The starting design was a nanobody of 113 residues, modelled against a DUF7674 domain-containing protein from Rhizobiaceae.

Target sequence: MNATEFTDRLRILLPEFTRIEERLKLEFFPAPIGIVSLCGEVGWHIAANFHSLRNLRALFEVIEAAMARGNDGLKNAVATGLIEGLISSSDNHLSEWEIIVPYLGMESKVYADAWIKFTDTGTISE

Starting nanobody: EVQLVESGGGVVQPGGSLRLSCVASRIIKNSGMKAWYRQTPGNQRDWLATIALFGVTEYADSVKGRFTVSRDNAKNTVYLQMNSLRPEDTALYYCRDWFSKYWGQGTLVTVSS

The two are predicted to dock like this:
Amino acid sequence: MNATEFTDRLRILLPEFTRIEERLKLEFFPAPIGIVSLCGEVGWHIAANFHSLRNLRALFEVIEAAMARGNDGLKNAVATGLIEGLISSSDNHLSEWEIIVPYLGMESKVYADAWIKFTDTGTISE
Amino acid sequence: EVQLVESGGGVVQPGGSLRLSCVASRIIKNSGMKAWYRQTPGNQRDWLATIALFGVTEYADSVKGRFTVSRDNAKNTVYLQMNSLRPEDTALYYCRDWFSKYWGQGTLVTVSS
């Protein structure tokens, strides 16, 4: 799976995908949108709208397919962008992480657990 | 409350190098993705680079090959190494936390002979 295949599947399954792309075009102008940043915004959006989205099972199957069978660029973008966006949005009290966890495939869950563990142990004291 | 504090700006000759730092307050929990921008007077902020928590990076073409973003997660710090500096790199440099959308106050870089 390459980035074009992944984004084509997301465009079908995620109603707001084109609107996310248009917003990022304005923010990145005149540079093209980075794939890591796009995946981050997608992950953030999914968590922020988790209770209102349809196709959640299909969305997370595509995410897991990218994590398991994506090329290196896509794997990196989904892992470090999309999964981080899911967690960051959940931590801002828009959706609880516990509700999202059952939708994660094996590769997605392994990365998410490592990320959370790292950020918890690396947190600077108040 | 979130604070991002940039440092390392200064005056440097053309062809020189500077390393900028961005220290994030620990209040930014579970927010790993950071970005560097710069701004000249009268212009909007230009995106330069993004770095994810585990080090995956993206660069604007204007700085690719000259600028390198890196991070030290133990210090909650992101760096911008700027090499082969040119007068057009003179700007106020900002660090941004991608998801919380907090910005630092900026650090000034002046490249002049």
């Amino acid at each position: 799976m390459n980035a074009t295949e992944f984004t084509d599947r997301l465009r079908i399954l995620l109603p707001e995908f084109t609107r996310i792309e248009e917003r990022l075009k304005l923010e990145f102008f005149p540079a093209p949108i980075g794939i890591v940043s796009l995946c981050g915004e997608v992950g953030w959006h999914i968590a922020a709208n988790f209770h209102s989205l349809r196709n959640l099972r299909a969305l997370f199957e595509v995410i897991e397919a990218a994590m398991a069978r994506g090329n290196d660029g896509l794997k990196n973008a989904v892992a470090t962008g999309l999964i981080e966006g899911l967690i960051s949005s959940s931590d801002n009290h828009l959706s609880e992480w516990e509700i999202i966890v059952p939708y994660l495939g094996m590769e997605s869950k392994v990365y998410a657990d490592a990320w959370i563990k790292f950020t918890d142990t690396g947190t600077i004291s108040e | 409350e979130v604070q991002l504090v940039e440092s390392g700006g200064g005056v440097v000759q053309p062809g020189g190098s500077l390393r900028l730092s961005c220290v994030a307050s620990r209040i930014i929990k579970n927010s790993g993705m950071k970005a560097w921008y710069r701004q000249t007077p009268g212009n909007q902020r230009d995106w330069l680079a993004t770095i994810a928590l585990f080090g995956v990076t993206e660069y604007a073409d204007s700085v690719k090959g000259r600028f390198t973003v890196s991070r030290d997660n133990a210090k909650n710090t992101v760096y911008l190494q700027m090499n082969s500096l040119r007068p057009e790199d003179t700007a106020l440099y900002y660090c941004r936390d991608w998801f919380s959308k907090y910005w630092g106050q900026g650090t000034l870089v002046t490249v002049s002979s």

Every structure and binding outcome described here was computed, and none was measured. Residues are numbered sequentially along each chain, without an antibody numbering scheme.

The nanobody lay across a mostly helical surface. In CDR1, Lys29 formed a salt bridge with target Asp120, and Asn30 hydrogen-bonded to target Ser88 and Asp91. In CDR2, Leu53 and Phe54 rested against an aromatic patch made of target Tyr111, Trp115 and Phe118, while Glu58 hydrogen-bonded to the target backbone at Ile35 and Val36. In CDR3, Arg96 paired with target Glu27, Trp98 lay against target Leu24 and Phe28, and Phe99 sat between target Gly40 and Gly85. The framework also took part, through Tyr37, Trp47 and Asn73.

## Design 1: V56G

When V56G was applied, predicted binding to the target strengthened. Val56 in CDR2 had pressed against target Asn76, whereas glycine only grazed Asn76 and Thr80. Elsewhere, binder Asn30 settled against target Ser88. Removing a side chain can help if it relieves crowding or lets a loop turn more easily, and either may have happened here. This became the best design so far.

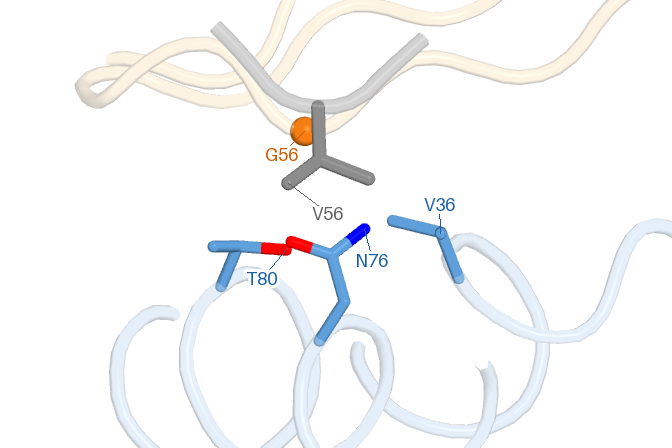
V56G near target Val36, Asn76 and Thr80, with the old side chain in gray, the new residue in orange and the target's residues in blue. Throughout, dashed lines are the polar contacts of just the one model drawn; the text follows the consensus of the predictions, so the two can differ.

## Design 2: E58L

The modelled interaction suffered greatly in the E58L variant. Glu58 in CDR2 had been hydrogen-bonding to the backbone of target Ile35, Val36 and Ser37, and with leucine no reliable binding arrangement emerged. These target residues begin a helix, where backbone NH groups lack their usual partners. A carboxylate can cap such groups and a hydrocarbon cannot, which probably explains the loss. Glu58 was retained.

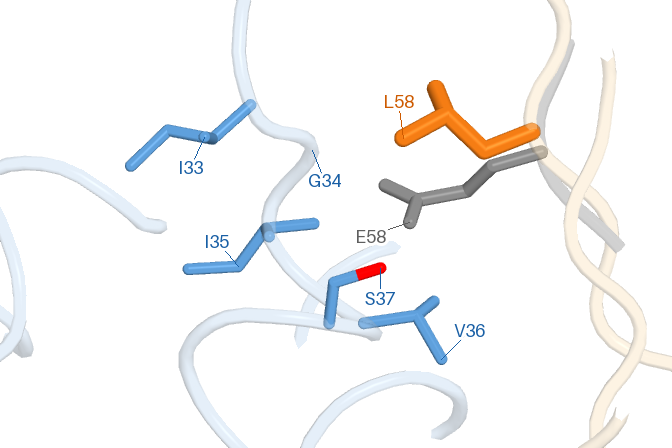
E58L beside the target segment from Ile33 to Ser37.

## Design 3: M33E, T50N and L53M

M33E, T50N and L53M were examined together, and predicted binding was sharply diminished. In the binder, Met33 of CDR1 had lain loosely near target Glu84, Thr50 of CDR2 had hydrogen-bonded to target Ser37, and Leu53 had contacted target Trp115 and Phe118. The variant could not be placed on the target with confidence. A new negative charge near Glu84 was a plausible cause, but no mutation was tested alone. All three were discarded.

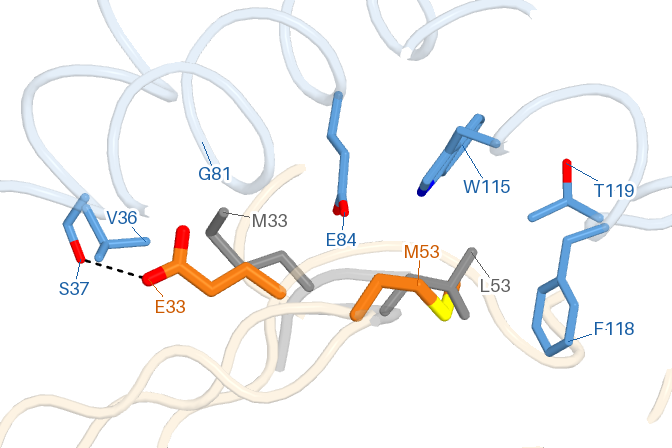
L53M and M33E, with target residues including Val36, Glu84, Trp115 and Phe118.

## Design 4: G32A

Set against the best design so far, G32A was computed to be about equivalent. Gly32 in CDR1 had only brushed target Trp115, and Ala32 made a backbone hydrogen bond to target Glu84. However, binder Leu53 lost its own backbone bond to Glu84, and binder Asn30 no longer rested against target Ser88. The gain and losses may have cancelled, and the mutation was not kept.

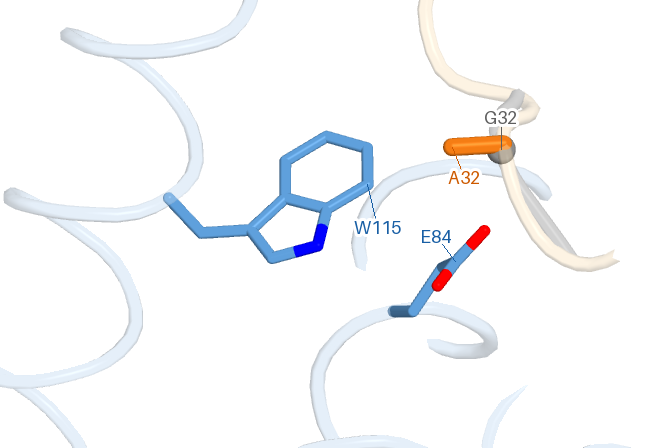
G32A beside target Glu84 and Trp115.

## Design 5: N30G

There was reason to expect that N30G made binding neither stronger nor weaker. Asn30 in CDR1 had touched target Ile87, Ser88, Asp91 and Trp115 and hydrogen-bonded to Asp91. Glycine preserved only the backbone hydrogen bond to Ser88. The asparagine side chain thus seemed to contribute little, perhaps because its polar contacts merely replaced those it could make with water. Asn30 stayed in place.

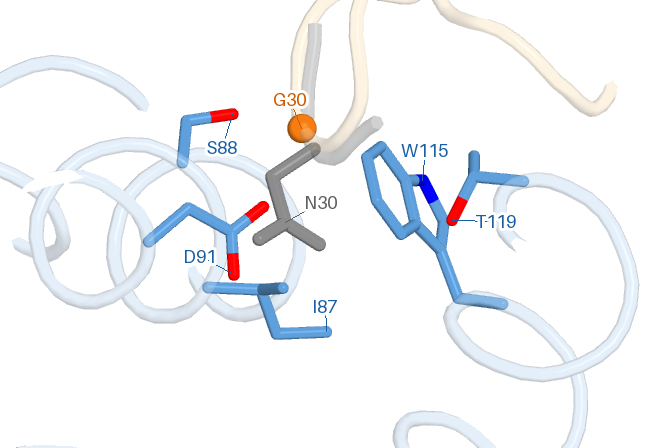
N30G with target Ile87, Ser88, Asp91, Trp115 and Thr119.

## Design 6: I27D, T50S and F54R

When I27D, T50S and F54R were applied, predicted binding weakened. Position 27 in CDR1 made no lasting contact with either side chain. In CDR2, Ser50 lost the hydrogen bond that threonine had made to target Ser37. Arg54 only skimmed target Thr80, Glu84, Tyr111 and Ala114, giving up the close fit of phenylalanine against the aromatic patch. That nonpolar contact seemed the likeliest source of the loss, although the effects could not be separated. The set was dropped.

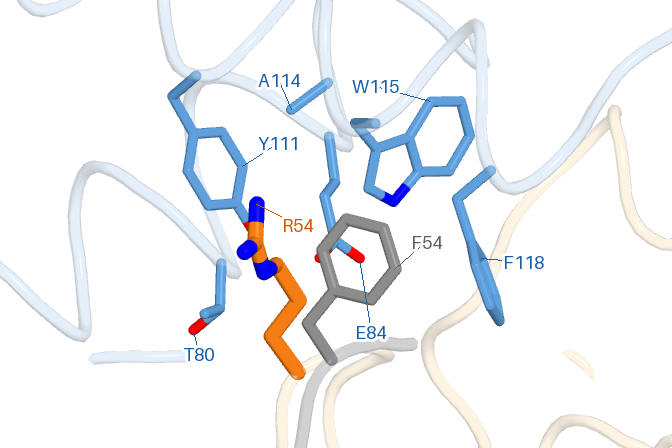
F54R among target Thr80, Glu84, Tyr111, Ala114, Trp115 and Phe118.

## Design 7: S31P

The predicted interaction was essentially unaffected in the S31P variant. Ser31 in CDR1 had made glancing contact with target Ser88 and Trp115. Proline instead leaned on target Thr119, while binder Asn30 lost some contact with target Ser88. The loop apparently tolerated a rigid residue without profiting from it, and proline was not adopted.

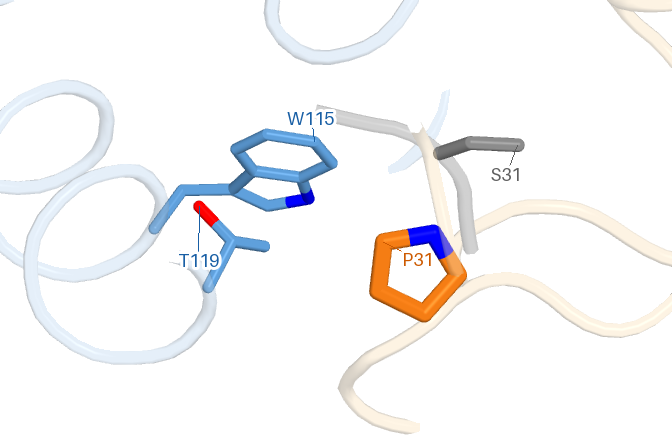
S31P near target Trp115 and Thr119, with the old binder laid onto the new pose.

## Design 8: E58D

Next, E58D was examined, and modelled binding was enhanced by it. Aspartate kept the hydrogen bonds from this CDR2 position to the backbone of target Ile35, Val36 and Ser37, and added one to the Ser37 side chain. Binder Asn30 eased away from target Ser88. Aspartate carries the same charge as glutamate on a shorter, less flexible stem, so it may have capped the helix with less loss of freedom. With V56G and E58D, this became the best design so far.

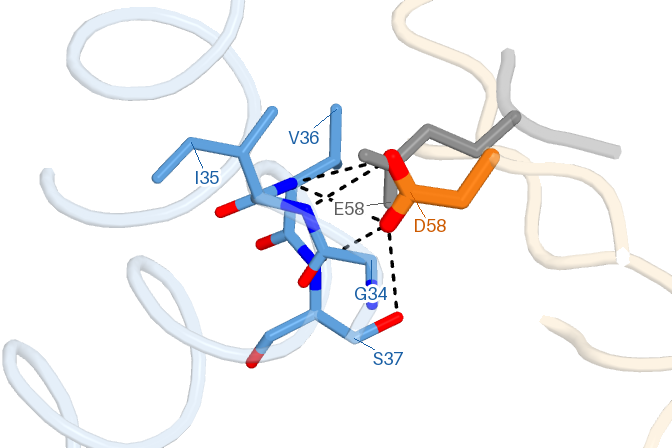
E58D beside target Gly34, Ile35, Val36 and Ser37.

## Design 9: D58N

Relative to the best design so far, D58N was predicted to bind far worse. Asparagine still lay against target Gly34 and Val36, but it hydrogen-bonded only to the backbone of target Ile35. The two side chains are nearly identical in shape, yet asparagine is neutral and replaces an accepting oxygen with a donating NH2 group. The comparison suggested that the start of this helix required the carboxylate itself. Asp58 was retained.

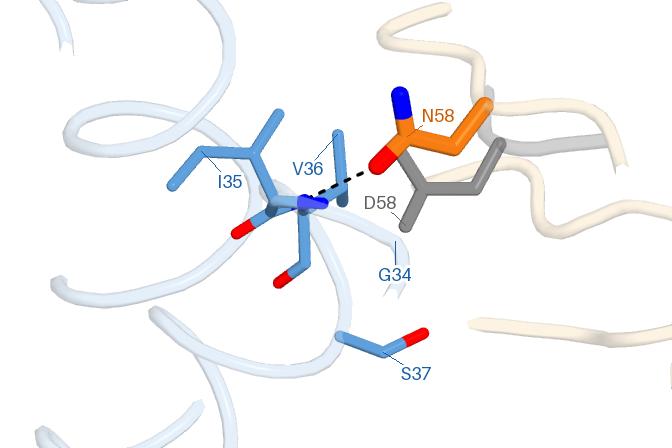
D58N with the target segment from Gly34 to Ser37.

## Design 10: N30G, S31L and S100R

There was reason to expect that N30G, S31L and S100R together made binding stronger. In CDR1, Gly30 gave up a hydrogen bond that Asn30 had by then formed with target Thr119, and Leu31 lay against that threonine, where Ser31 had made no lasting contact. In CDR3, Arg100 reached target Asp91 to form a salt bridge, a link that the short serine had lacked.

N30G alone had been neutral in an earlier background, which pointed toward the other two mutations, but neither was isolated. All three were carried forward in the new best design so far.

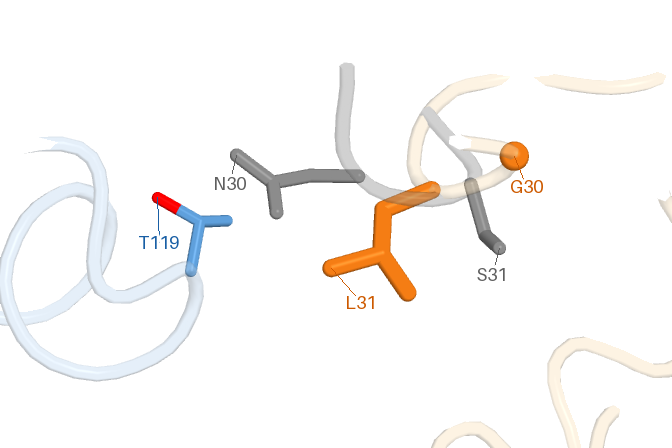
N30G and S31L near target Thr119, with the old binder laid onto the new pose.

## Design 11: F99S

When F99S was applied, predicted binding weakened greatly. Phe99 in CDR3 had fitted against target Gly40, Trp44, Gly85 and Ser88, and serine reached only Trp44. Binder Leu31 also left target Thr119, although binder Gly30 gained a backbone hydrogen bond to target Ser88. Glycines in helices leave shallow hollows that a flat ring can cover, and serine presumably left this space empty. Phe99 was kept.

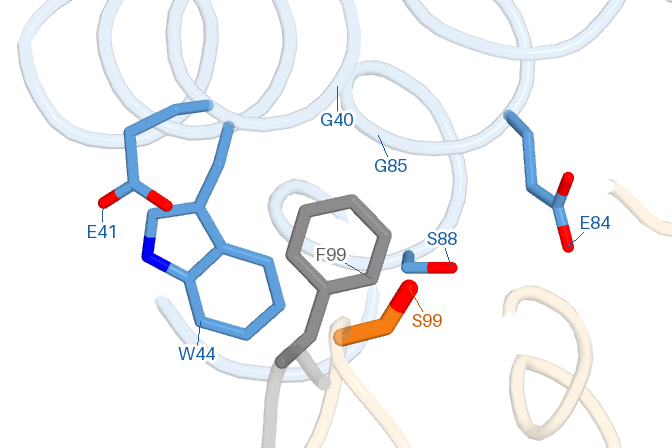
F99S among target Gly40, Glu41, Trp44, Glu84, Gly85 and Ser88.

## Design 12: I28G

The computed interaction was about the same in the I28G variant. Neither isoleucine nor glycine at this CDR1 position made persistent contact with the target, so there was little at the interface to gain or lose. The mutation was not carried forward.

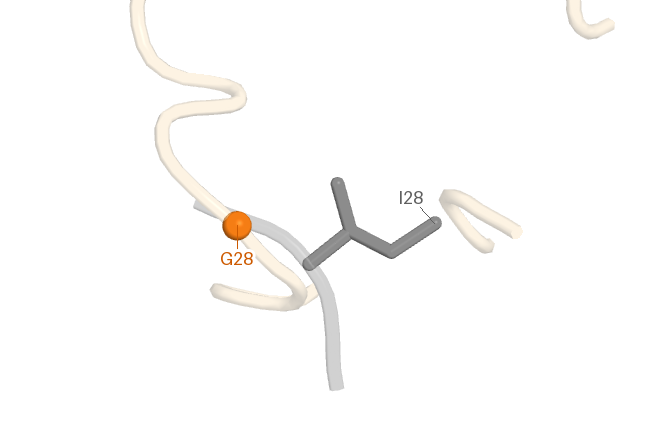
I28G, with no target residue close enough to be drawn.

## Design 13: L53Y, G56L and R100N

L53Y, G56L and R100N were examined as a group, and predicted binding was greatly diminished. In CDR2, Tyr53 stayed against target Trp115 and Phe118 but lost the backbone hydrogen bond to target Glu84, while Leu56 pressed into target Val36, Asn76 and Ala77. In CDR3, Asn100 exchanged the salt bridge with target Asp91 for a hydrogen bond to target Asn92.

The whole nanobody shifted. Its Lys101 gained a salt bridge with target Glu41, but its Met33 lost a backbone bond to target Glu84, its Phe54 left target Phe118, and its Asp58 lost the bond to target Ile35. Added bulk in CDR2 may have displaced the binder, consistent with the earlier benefit of glycine at 56, though no single mutation could be blamed. None was kept.

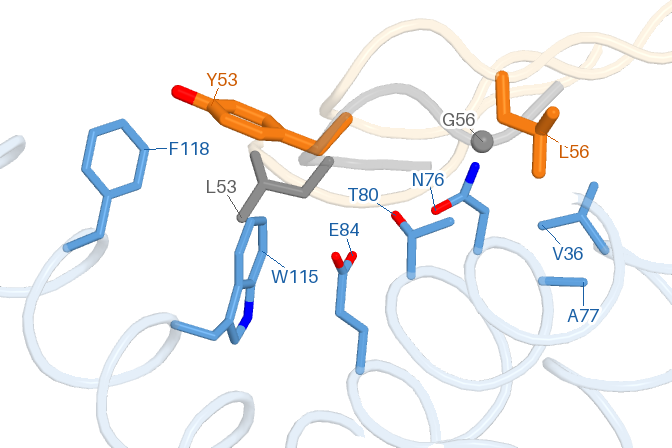
L53Y and G56L, with target residues including Val36, Asn76, Ala77, Glu84, Trp115 and Phe118.

## Design 14: D58V

Compared with the best design so far, D58V was computed to bind far worse. Aspartate had anchored CDR2 to target Ile35, Val36 and Ser37, and the valine variant had no dependable position on the target. Like leucine, valine cannot accept hydrogen bonds through its side chain, so it probably left the helix uncapped. Asp58 again remained.

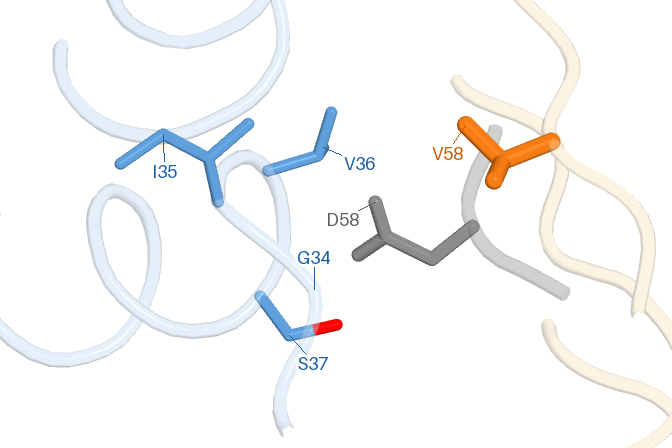
D58V beside target Gly34, Ile35, Val36 and Ser37.

## Design 15: F99I

There was reason to expect that F99I made binding weaker. Isoleucine contacted the same target residues as phenylalanine: Gly40, Trp44, Gly85 and Ser88. Next to it in CDR3, Trp98 lost its hold on target Glu41 and bonded to the backbone of target Ser37 instead. New contacts from binder Met33 to target Gly81 and binder Lys101 to target Glu41 did not compensate. A branched side chain probably fitted the hollow less well than a flat ring, although it fared better than serine. Phe99 stayed.

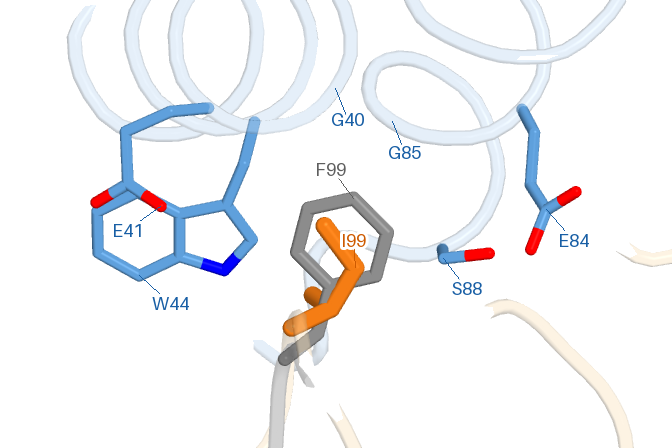
F99I with target Gly40, Glu41, Trp44, Glu84, Gly85 and Ser88.

## Design 16: F54L

When F54L was applied, predicted binding persisted roughly unchanged. Leucine in CDR2 kept contact with target Trp115 and Phe118 and traded target Tyr111 for Thr80. Binder Gly56 gained a backbone hydrogen bond to target Thr80, and binder Asp58 moved against target Ile35 while losing its bond to the Ser37 side chain. Binder Trp98 lost contact with target Leu24. The aromatic patch seemed to accept a nonpolar partner without a ring, but leucine offered no advantage and was not adopted.

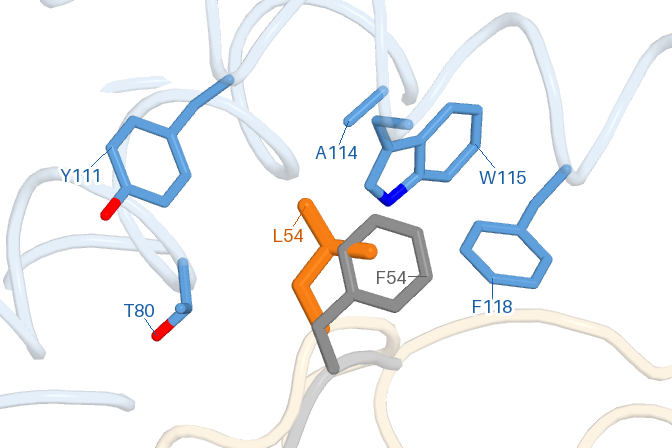
F54L among target Thr80, Tyr111, Ala114, Trp115 and Phe118.

## Design 17: F54Y

The predicted interaction suffered in the F54Y variant. Tyrosine kept the contacts of this CDR2 position with target Tyr111, Trp115 and Phe118 and added a hydrogen bond to the backbone of target Ala114. The contacts therefore did not explain the result. Possibly the hydroxyl cost more to remove from water than its new bond repaid. Phe54 was retained.

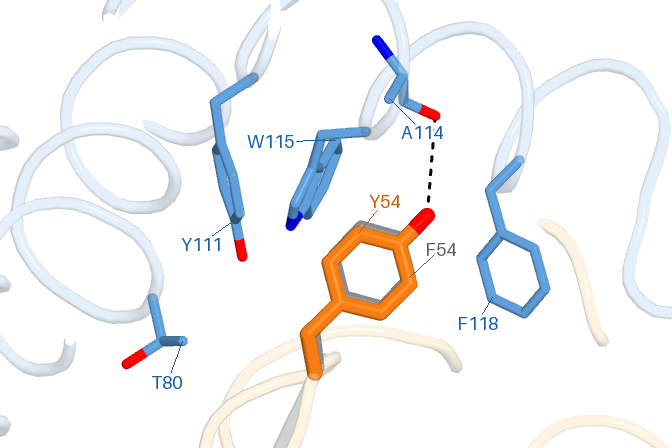
F54Y with target Thr80, Tyr111, Ala114, Trp115 and Phe118.

## Design 18: L53D, F54L and F99T

The combination of L53D, F54L and F99T was examined, and modelled binding was severely diminished. No convincing complex was obtained. F54L had been tolerated alone, so suspicion fell on the other mutations. Binder Asp53 put a charge where leucine had met target Trp115 and Phe118, close to the acidic Glu84, and binder Thr99 removed the ring from the hollow at target Gly40 and Gly85. Their shares were unresolved, and the set was discarded.

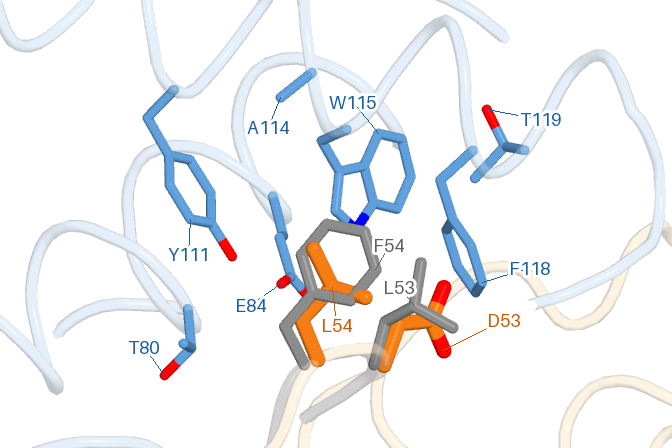
F54L and L53D, with target residues including Glu84, Tyr111, Trp115 and Phe118.

## What the predictions favored

The best design overall was Design 10, which carried N30G, S31L, V56G, E58D and S100R. Its interface was modelled with confidence, and it was predicted to bind far better than the starting nanobody.

Final nanobody: EVQLVESGGGVVQPGGSLRLSCVASRIIKGLGMKAWYRQTPGNQRDWLATIALFGGTDYADSVKGRFTVSRDNAKNTVYLQMNSLRPEDTALYYCRDWFRKYWGQGTLVTVSS

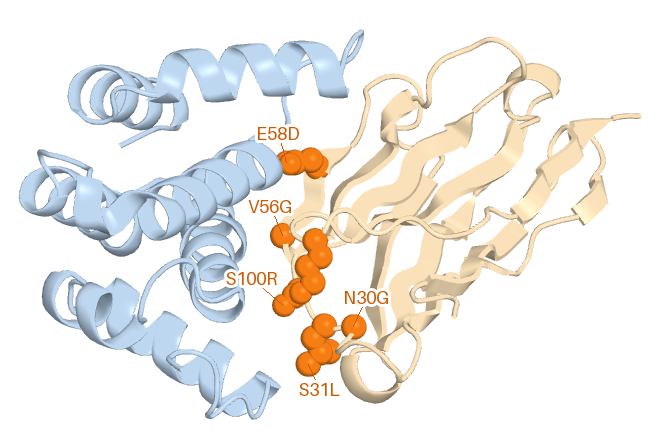
The whole final complex, with the target in pale blue, the binder in pale orange and the side chains that differ from the start as orange spheres.

The predictions favored a carboxylate at binder position 58, preferably aspartate, to cap the target helix at Ile35 to Ser37. They favored phenylalanine at 99, over target Gly40 and Gly85, and nonpolar side chains against the aromatic patch: phenylalanine or leucine at 54, alongside Leu53, which was never varied alone. Glycine was preferred at 56. Leu31 against target Thr119 and Arg100 opposite target Asp91 were favored as part of a group, while binder positions 28, 30 and 32 tolerated the changes tried. Binder Tyr37 and Arg96 at target Glu27, and binder Trp47 and Trp98 at target Phe28, also carried the interface but were never mutated.

The changes to avoid, according to the predictions, were a neutral side chain at binder position 58, a smaller nonaromatic one at 99 and a hydroxyl on the ring at 54. Charge at 53 or 54 and added bulk at 53 and 56 also appeared unfavorable, although that evidence came from combined mutations.